Tuning a minibinder against a bacterial N-acetyltransferase

The starting design was a 90-residue minibinder that laid two helices against a helical patch of a bacterial N-acetyltransferase, with a loop reaching across to a neighboring strand. All structures and outcomes here reflect a computer model's view of the interface, not lab measurements.

Target sequence: MSGAEAPAIHNNDADSRFETTMDQETAFVEYKRTGDTIELTHTIVPPRIEGRGVGTALAEYALHFARTNSLNVIPTCAFIAAHIASHPEHADLVA

Starting binder sequence: GELERLRRRYDRAVRTYRAIRPLLSPGMARVWDNLATKARRAYNYLFGPEPDPEYDYYERYYYGYDSPRAYLRFFILAVDAALRQVRAAQ

The predicted pose of the binder on its target:
């Protein structure tokens, strides 16, 4: 019923990744930003925190970031690509 | 077993993907083609005559993904979700 708390995700601009820490494990999406394009290259979810929706939350955060910053997305990461493929409301972001 | 069931799910997903593919915008077609390519590489690693030794070690090791099986599952789940959306729109 009441969902699990959404992870506190932030943009670590210095390391070019969106990240969150849960149970002392850090999950993140790495990116490369060039002009008006953001390439989402890798998604890391440590095994101990798998299955809690962290990967999906990171994907949604990254896509929202791209939308609010008027960036086109290149979803090189297979996890992000699969997320976009199954949520066509994000299709307009794809470069 | 479990692996053979995954193989059959992949085969069905490929047929559905082929049916959906002509209906996609150019951008989405590229997304789906990328997923299909990664899944086919994983399939060839698991079920092909000569496993691909160039498989991306970093993604396998760091995502908590179970390597080729994870890539097949991602593709299958994406296809299943797309099919559900098509059915809901009818």

The target's patch was rich in alanine. From the binder's second helix, Met28, Val31, Trp32 and Leu35 covered a surface that included target Ala78, Ala81, Ala82 and Ala85. From the fourth helix, Phe74 met target Ala78 and Phe79, while the binder's own Ala78 and Ala81 faced target Ala82 and Ser86. In the binder's loop, Tyr63 lay along target His42, Thr43 and Ile44.

The first candidate, D66V, appeared in the prediction to impair binding. The binder's loop residue Asp66 had no consistent partner on the target, and with valine the binder could not be placed reliably, so the contacts offered no explanation.

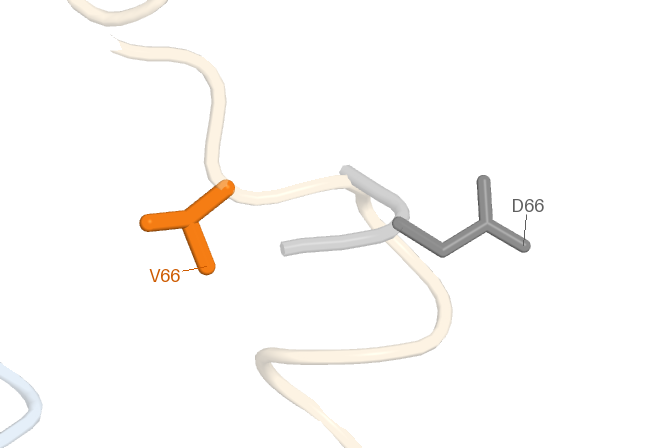
D66V laid onto the earlier pose, with the old side chain gray and the new one orange; target residues, blue in the close-ups, are too distant to be drawn here. Each close-up shows one of several predicted models, with close polar atoms joined by dashes; only those that persist from model to model count as bonds in the text.

Following Y58I and A78R together, the binder was predicted to bind far less tightly, and its placement became uncertain. Tyr58, in its third helix, had made no lasting contact, whereas its Ala78 had rested on target Ala82. A long, charged arginine probably fitted poorly there, though neither mutation was tested alone.

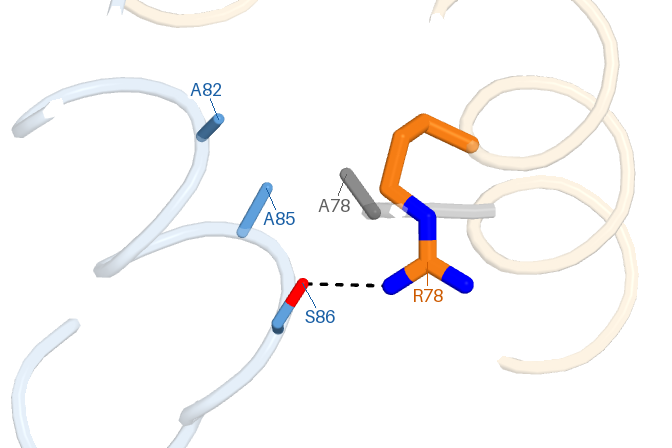
A78R with target Ala82, Ala85 and Ser86.

Predicted affinity for the Y65K variant stayed about the same. The loop tyrosine had touched target Phe79, and lysine reached Thr43 and Val45 as well, presumably using its hydrocarbon stem. The wider reach brought no clear benefit, and the starting design remained the best so far.

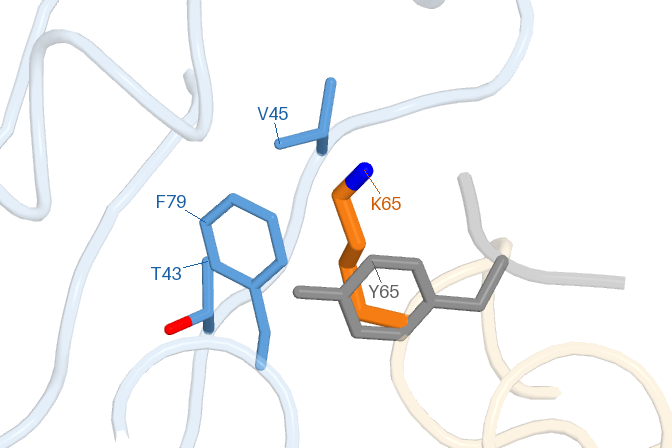
Y65K with target Thr43, Val45 and Phe79, the old binder laid onto the new pose.

When Y71D was applied to the fourth helix, predicted binding went up. Tyrosine had leaned on target Ala78, which aspartate only grazed. Elsewhere, binder Met28 picked up target Ala85 and binder Asp66 met target His42, while binder Gln85 left target Pro88. Removing the ring may have let the binder settle differently. Y71D was kept.

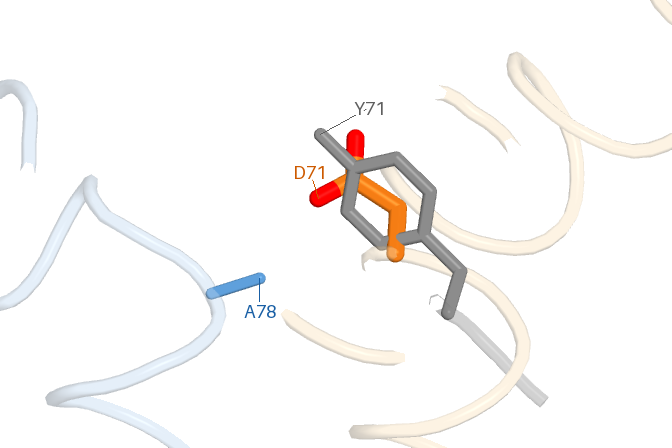
Y71D with target Ala78.

G27Q, in the second helix, appeared to improve modelled binding and was carried forward too. Glycine had hardly reached target Val94. Glutamine rested against it and hydrogen-bonded to the backbone of target Ala91, suggesting that a long side chain with a polar tip suited this edge of the site.

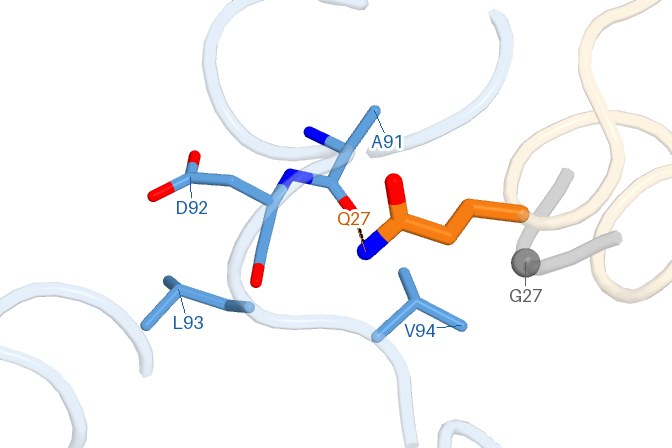
G27Q with target Ala91, Asp92, Leu93 and Val94.

Following Y62N, the binder was expected to bind more tightly, and this became the best design so far. The loop tyrosine had only brushed target Ile44, and asparagine made a similarly faint contact with target Pro47. Such marginal contacts did not explain the gain.

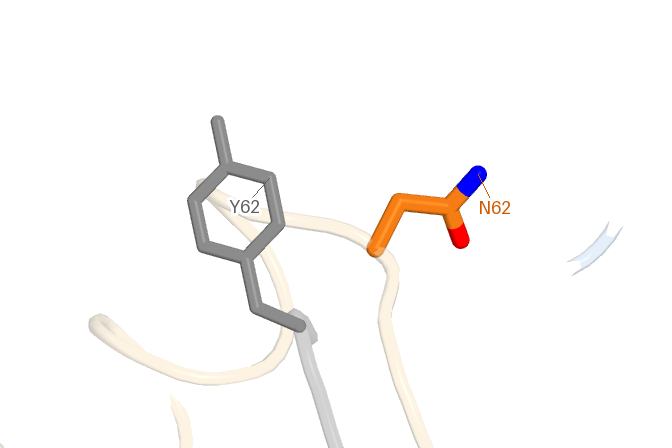
Y62N, the old binder laid onto the new pose, with no target residue near enough to draw.

Predicted affinity went down when D66V was tried on this newer design. By now binder Asp66 formed a hydrogen bond with target His42. Valine touched His42 and Ile44 but could not supply that bond, a plausible cost even though binder Glu54 gained its own bond to the histidine. Aspartate stayed.

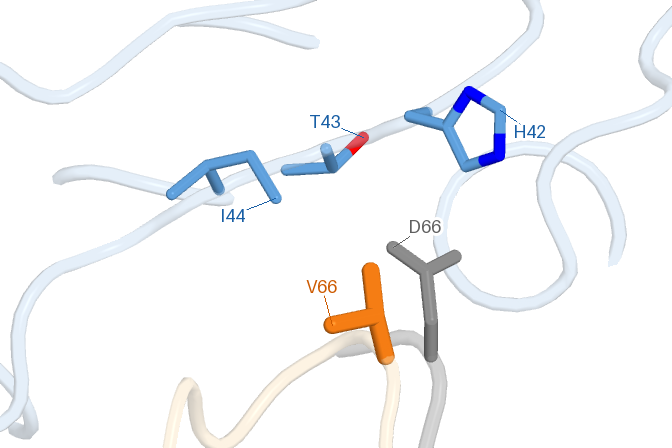
D66V with target His42, Thr43 and Ile44.

With N34I applied to the second helix, computed binding stayed roughly flat. Asparagine had hydrogen-bonded to the backbone of target Pro75 and Thr76. Isoleucine made a nonpolar contact with Pro75 instead, and binder Tyr58 gained a bond to target His42. The trade seemed about even and was not adopted.

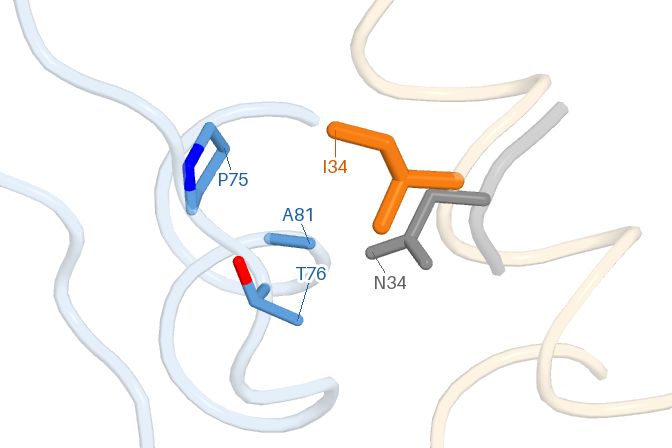
N34I with target Pro75, Thr76 and Ala81.

W32L, in the same helix, appeared to strengthen predicted binding and was kept. Tryptophan had covered target Ala85, which leucine scarcely reached. Binder Gln27 and Lys38 gained contacts with target Ala91 and Thr76, binder Met28 lost target Ile84 and Ala91, and binder Gln85 moved its hydrogen bond from the backbone of target Ser86 to that of Ala85. Shedding bulk may have let the helices seat better.

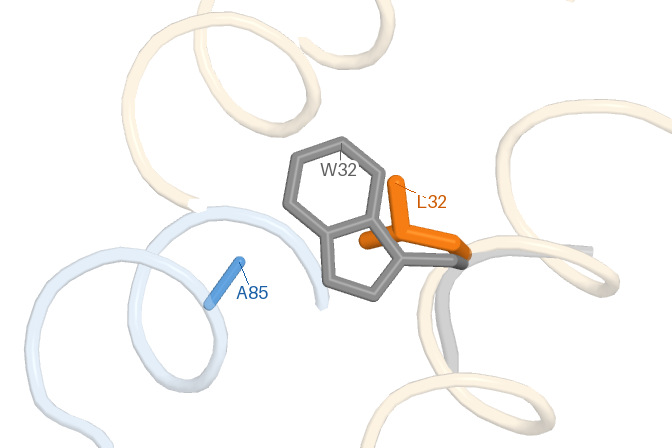
W32L with target Ala85.

Following F74E, in the fourth helix, the binder was predicted to bind far less tightly. Glutamate met the same target residues as phenylalanine had: Ala78, Phe79 and Ala82. The likely trouble was chemical, since a carboxylate on this nonpolar surface would give up water without gaining a partner for its charge.

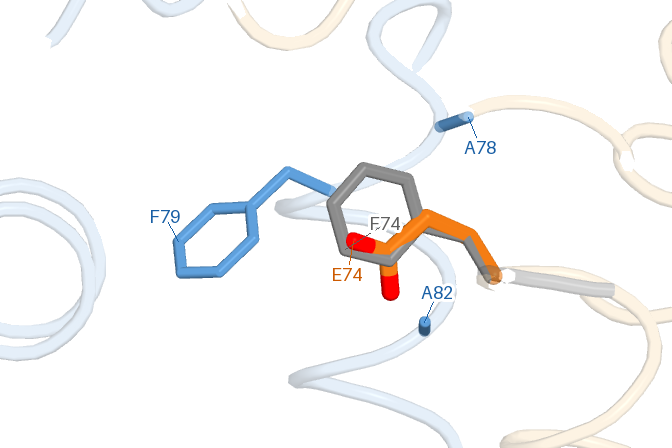
F74E with target Ala78, Phe79 and Ala82.

Predicted affinity for the F74M variant was about level with the best design so far. Methionine kept those same target contacts, suggesting that the position needed a hydrophobic side chain but not necessarily a ring. The binder retained Phe74.

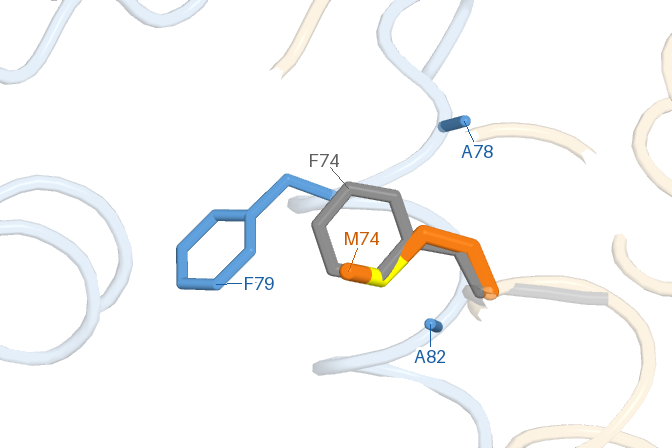
F74M with target Ala78, Phe79 and Ala82.

When A81L was applied to the binder's fourth helix, predicted binding fell sharply. Leucine still touched target Ser86, but binder Ala78 lost target Ala82 and binder Gln85 lost target Pro88, a contact it had regained by then. The larger side chain probably propped the helix away from the target.

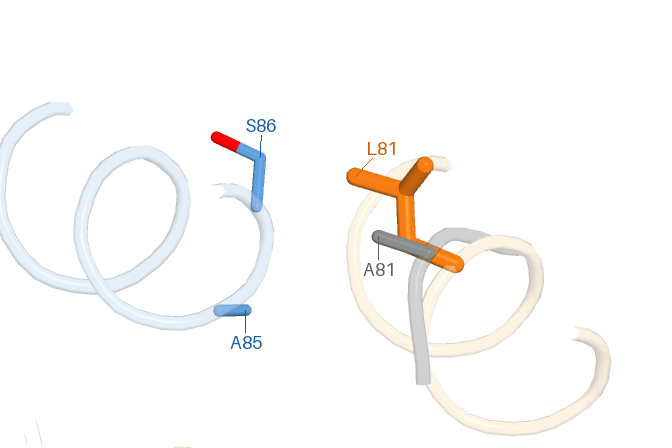
A81L with target Ala85 and Ser86.

M28L appeared to have little effect on modelled binding. In the second helix, methionine had spanned target Ala85 and Pro88, while leucine held only Ala85. That nonpolar contact seemed sufficient, but with no clear gain, methionine stayed.

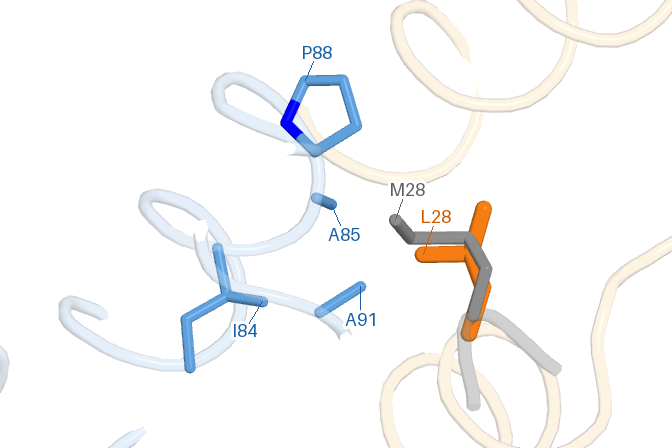
M28L with target Ile84, Ala85, Pro88 and Ala91.

Following A78I, the binder was expected to bind much less tightly. Isoleucine reached target Ala85 as well as Ala82, and new hydrogen bonds formed from the binder's third helix and loop. However, binder Lys38 and Ala81 came off target Thr76 and Ser86, and binder Gln85 lost its bond to target Ala85. Extra bulk apparently disturbed the close fit between the helices.

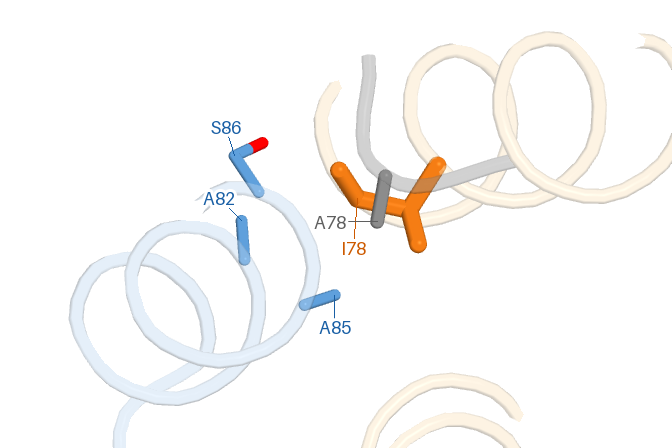
A78I with target Ala82, Ala85 and Ser86.

Predicted affinity for the L35E variant dropped steeply. Like leucine, glutamate reached from the second helix to target Ala78 and Ala81, probably burying a charge against their methyl groups. Binder Asn34 and Gln85 also lost hydrogen bonds to the target backbone, and binder Lys38 left target Thr76.

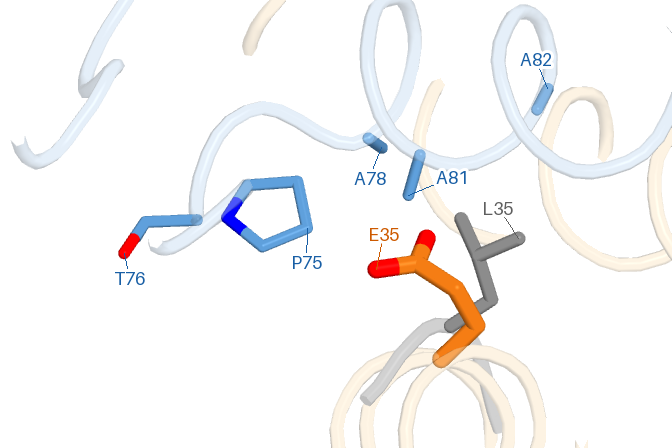
L35E with target Pro75, Thr76, Ala78, Ala81 and Ala82.

When M28E and F74M were applied together, computed binding went far down. Binder Met74 preserved the phenylalanine's contacts, but Glu28 gave up target Ala85 and Pro88 and found no stable replacement. Since F74M alone had been about neutral on the same design, the glutamate was the likely cause.

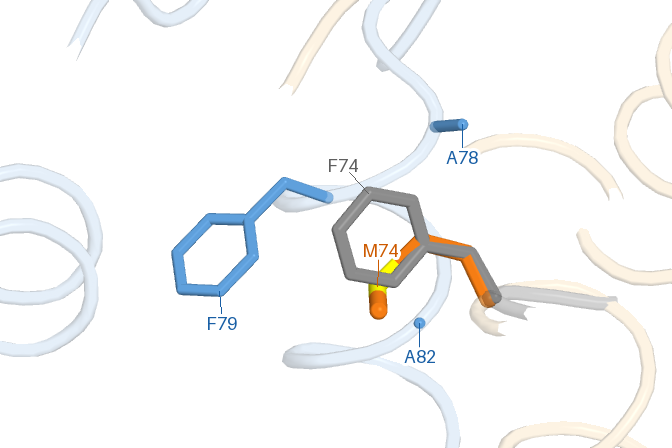
F74M with target Ala78, Phe79 and Ala82.

N34I and Y65M together appeared to improve predicted binding, and both were kept. Binder Ile34 replaced a hydrogen bond to the backbone of target Pro75 with a nonpolar contact, while Met65 lay on target Thr43, Val45 and Phe79, as the tyrosine by then had. Binder Arg30 also settled against target Ala95. N34I had been about neutral on an earlier design and Y65M was never tried alone, so the credit belonged to the pair.

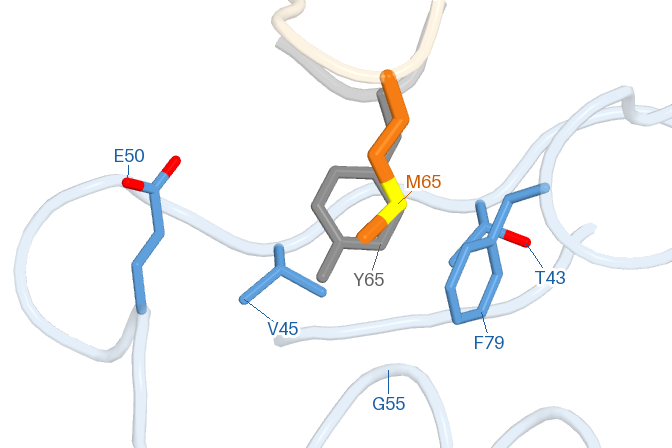
Y65M with target Thr43, Val45, Glu50, Gly55 and Phe79.

That candidate was the best overall, carrying G27Q, W32L, N34I, Y62N, Y65M and Y71D. Its interface was modelled with confidence, and its predicted binding was far better than the starting design's.

Final binder sequence: GELERLRRRYDRAVRTYRAIRPLLSPQMARVLDILATKARRAYNYLFGPEPDPEYDYYERYNYGMDSPRADLRFFILAVDAALRQVRAAQ

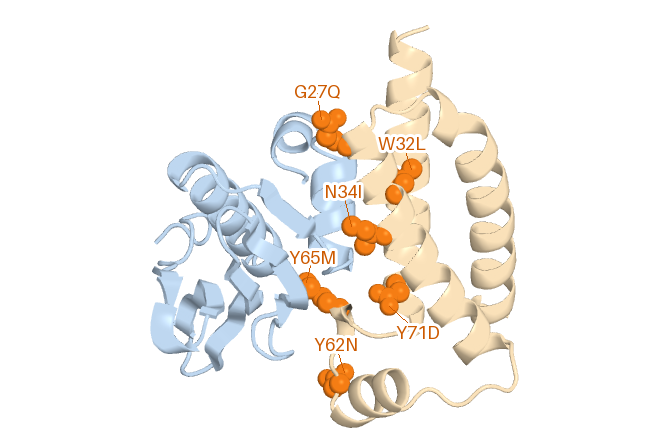
The whole final complex, with the target pale blue, the binder pale orange and the side chains that differ from the start as orange spheres.

Against this target, the predictions favored a hydrophobic center, with binder Met28, Val31, Leu35 and Phe74 covering the target's alanine-rich helix and its Phe79. Leucine served about as well at binder position 28, as did methionine at 74. Binder positions 78 and 81 did best as alanine, apparently because the helices needed to sit close, and side chains smaller than the original aromatics were preferred at 32, 62 and 71.

Around that center, the favored binder placed Gln27 against target Ala91 and Val94, Ile34 against target Pro75, and Met65 against target Thr43, Val45 and Phe79. Its Arg30, Lys38 and Gln85 hydrogen-bonded to the target backbone, and its Asp66 to target His42. The predictions argued against swapping that aspartate for valine, and most strongly against negative charge at binder positions 28, 35 and 74 or added bulk at 78 and 81.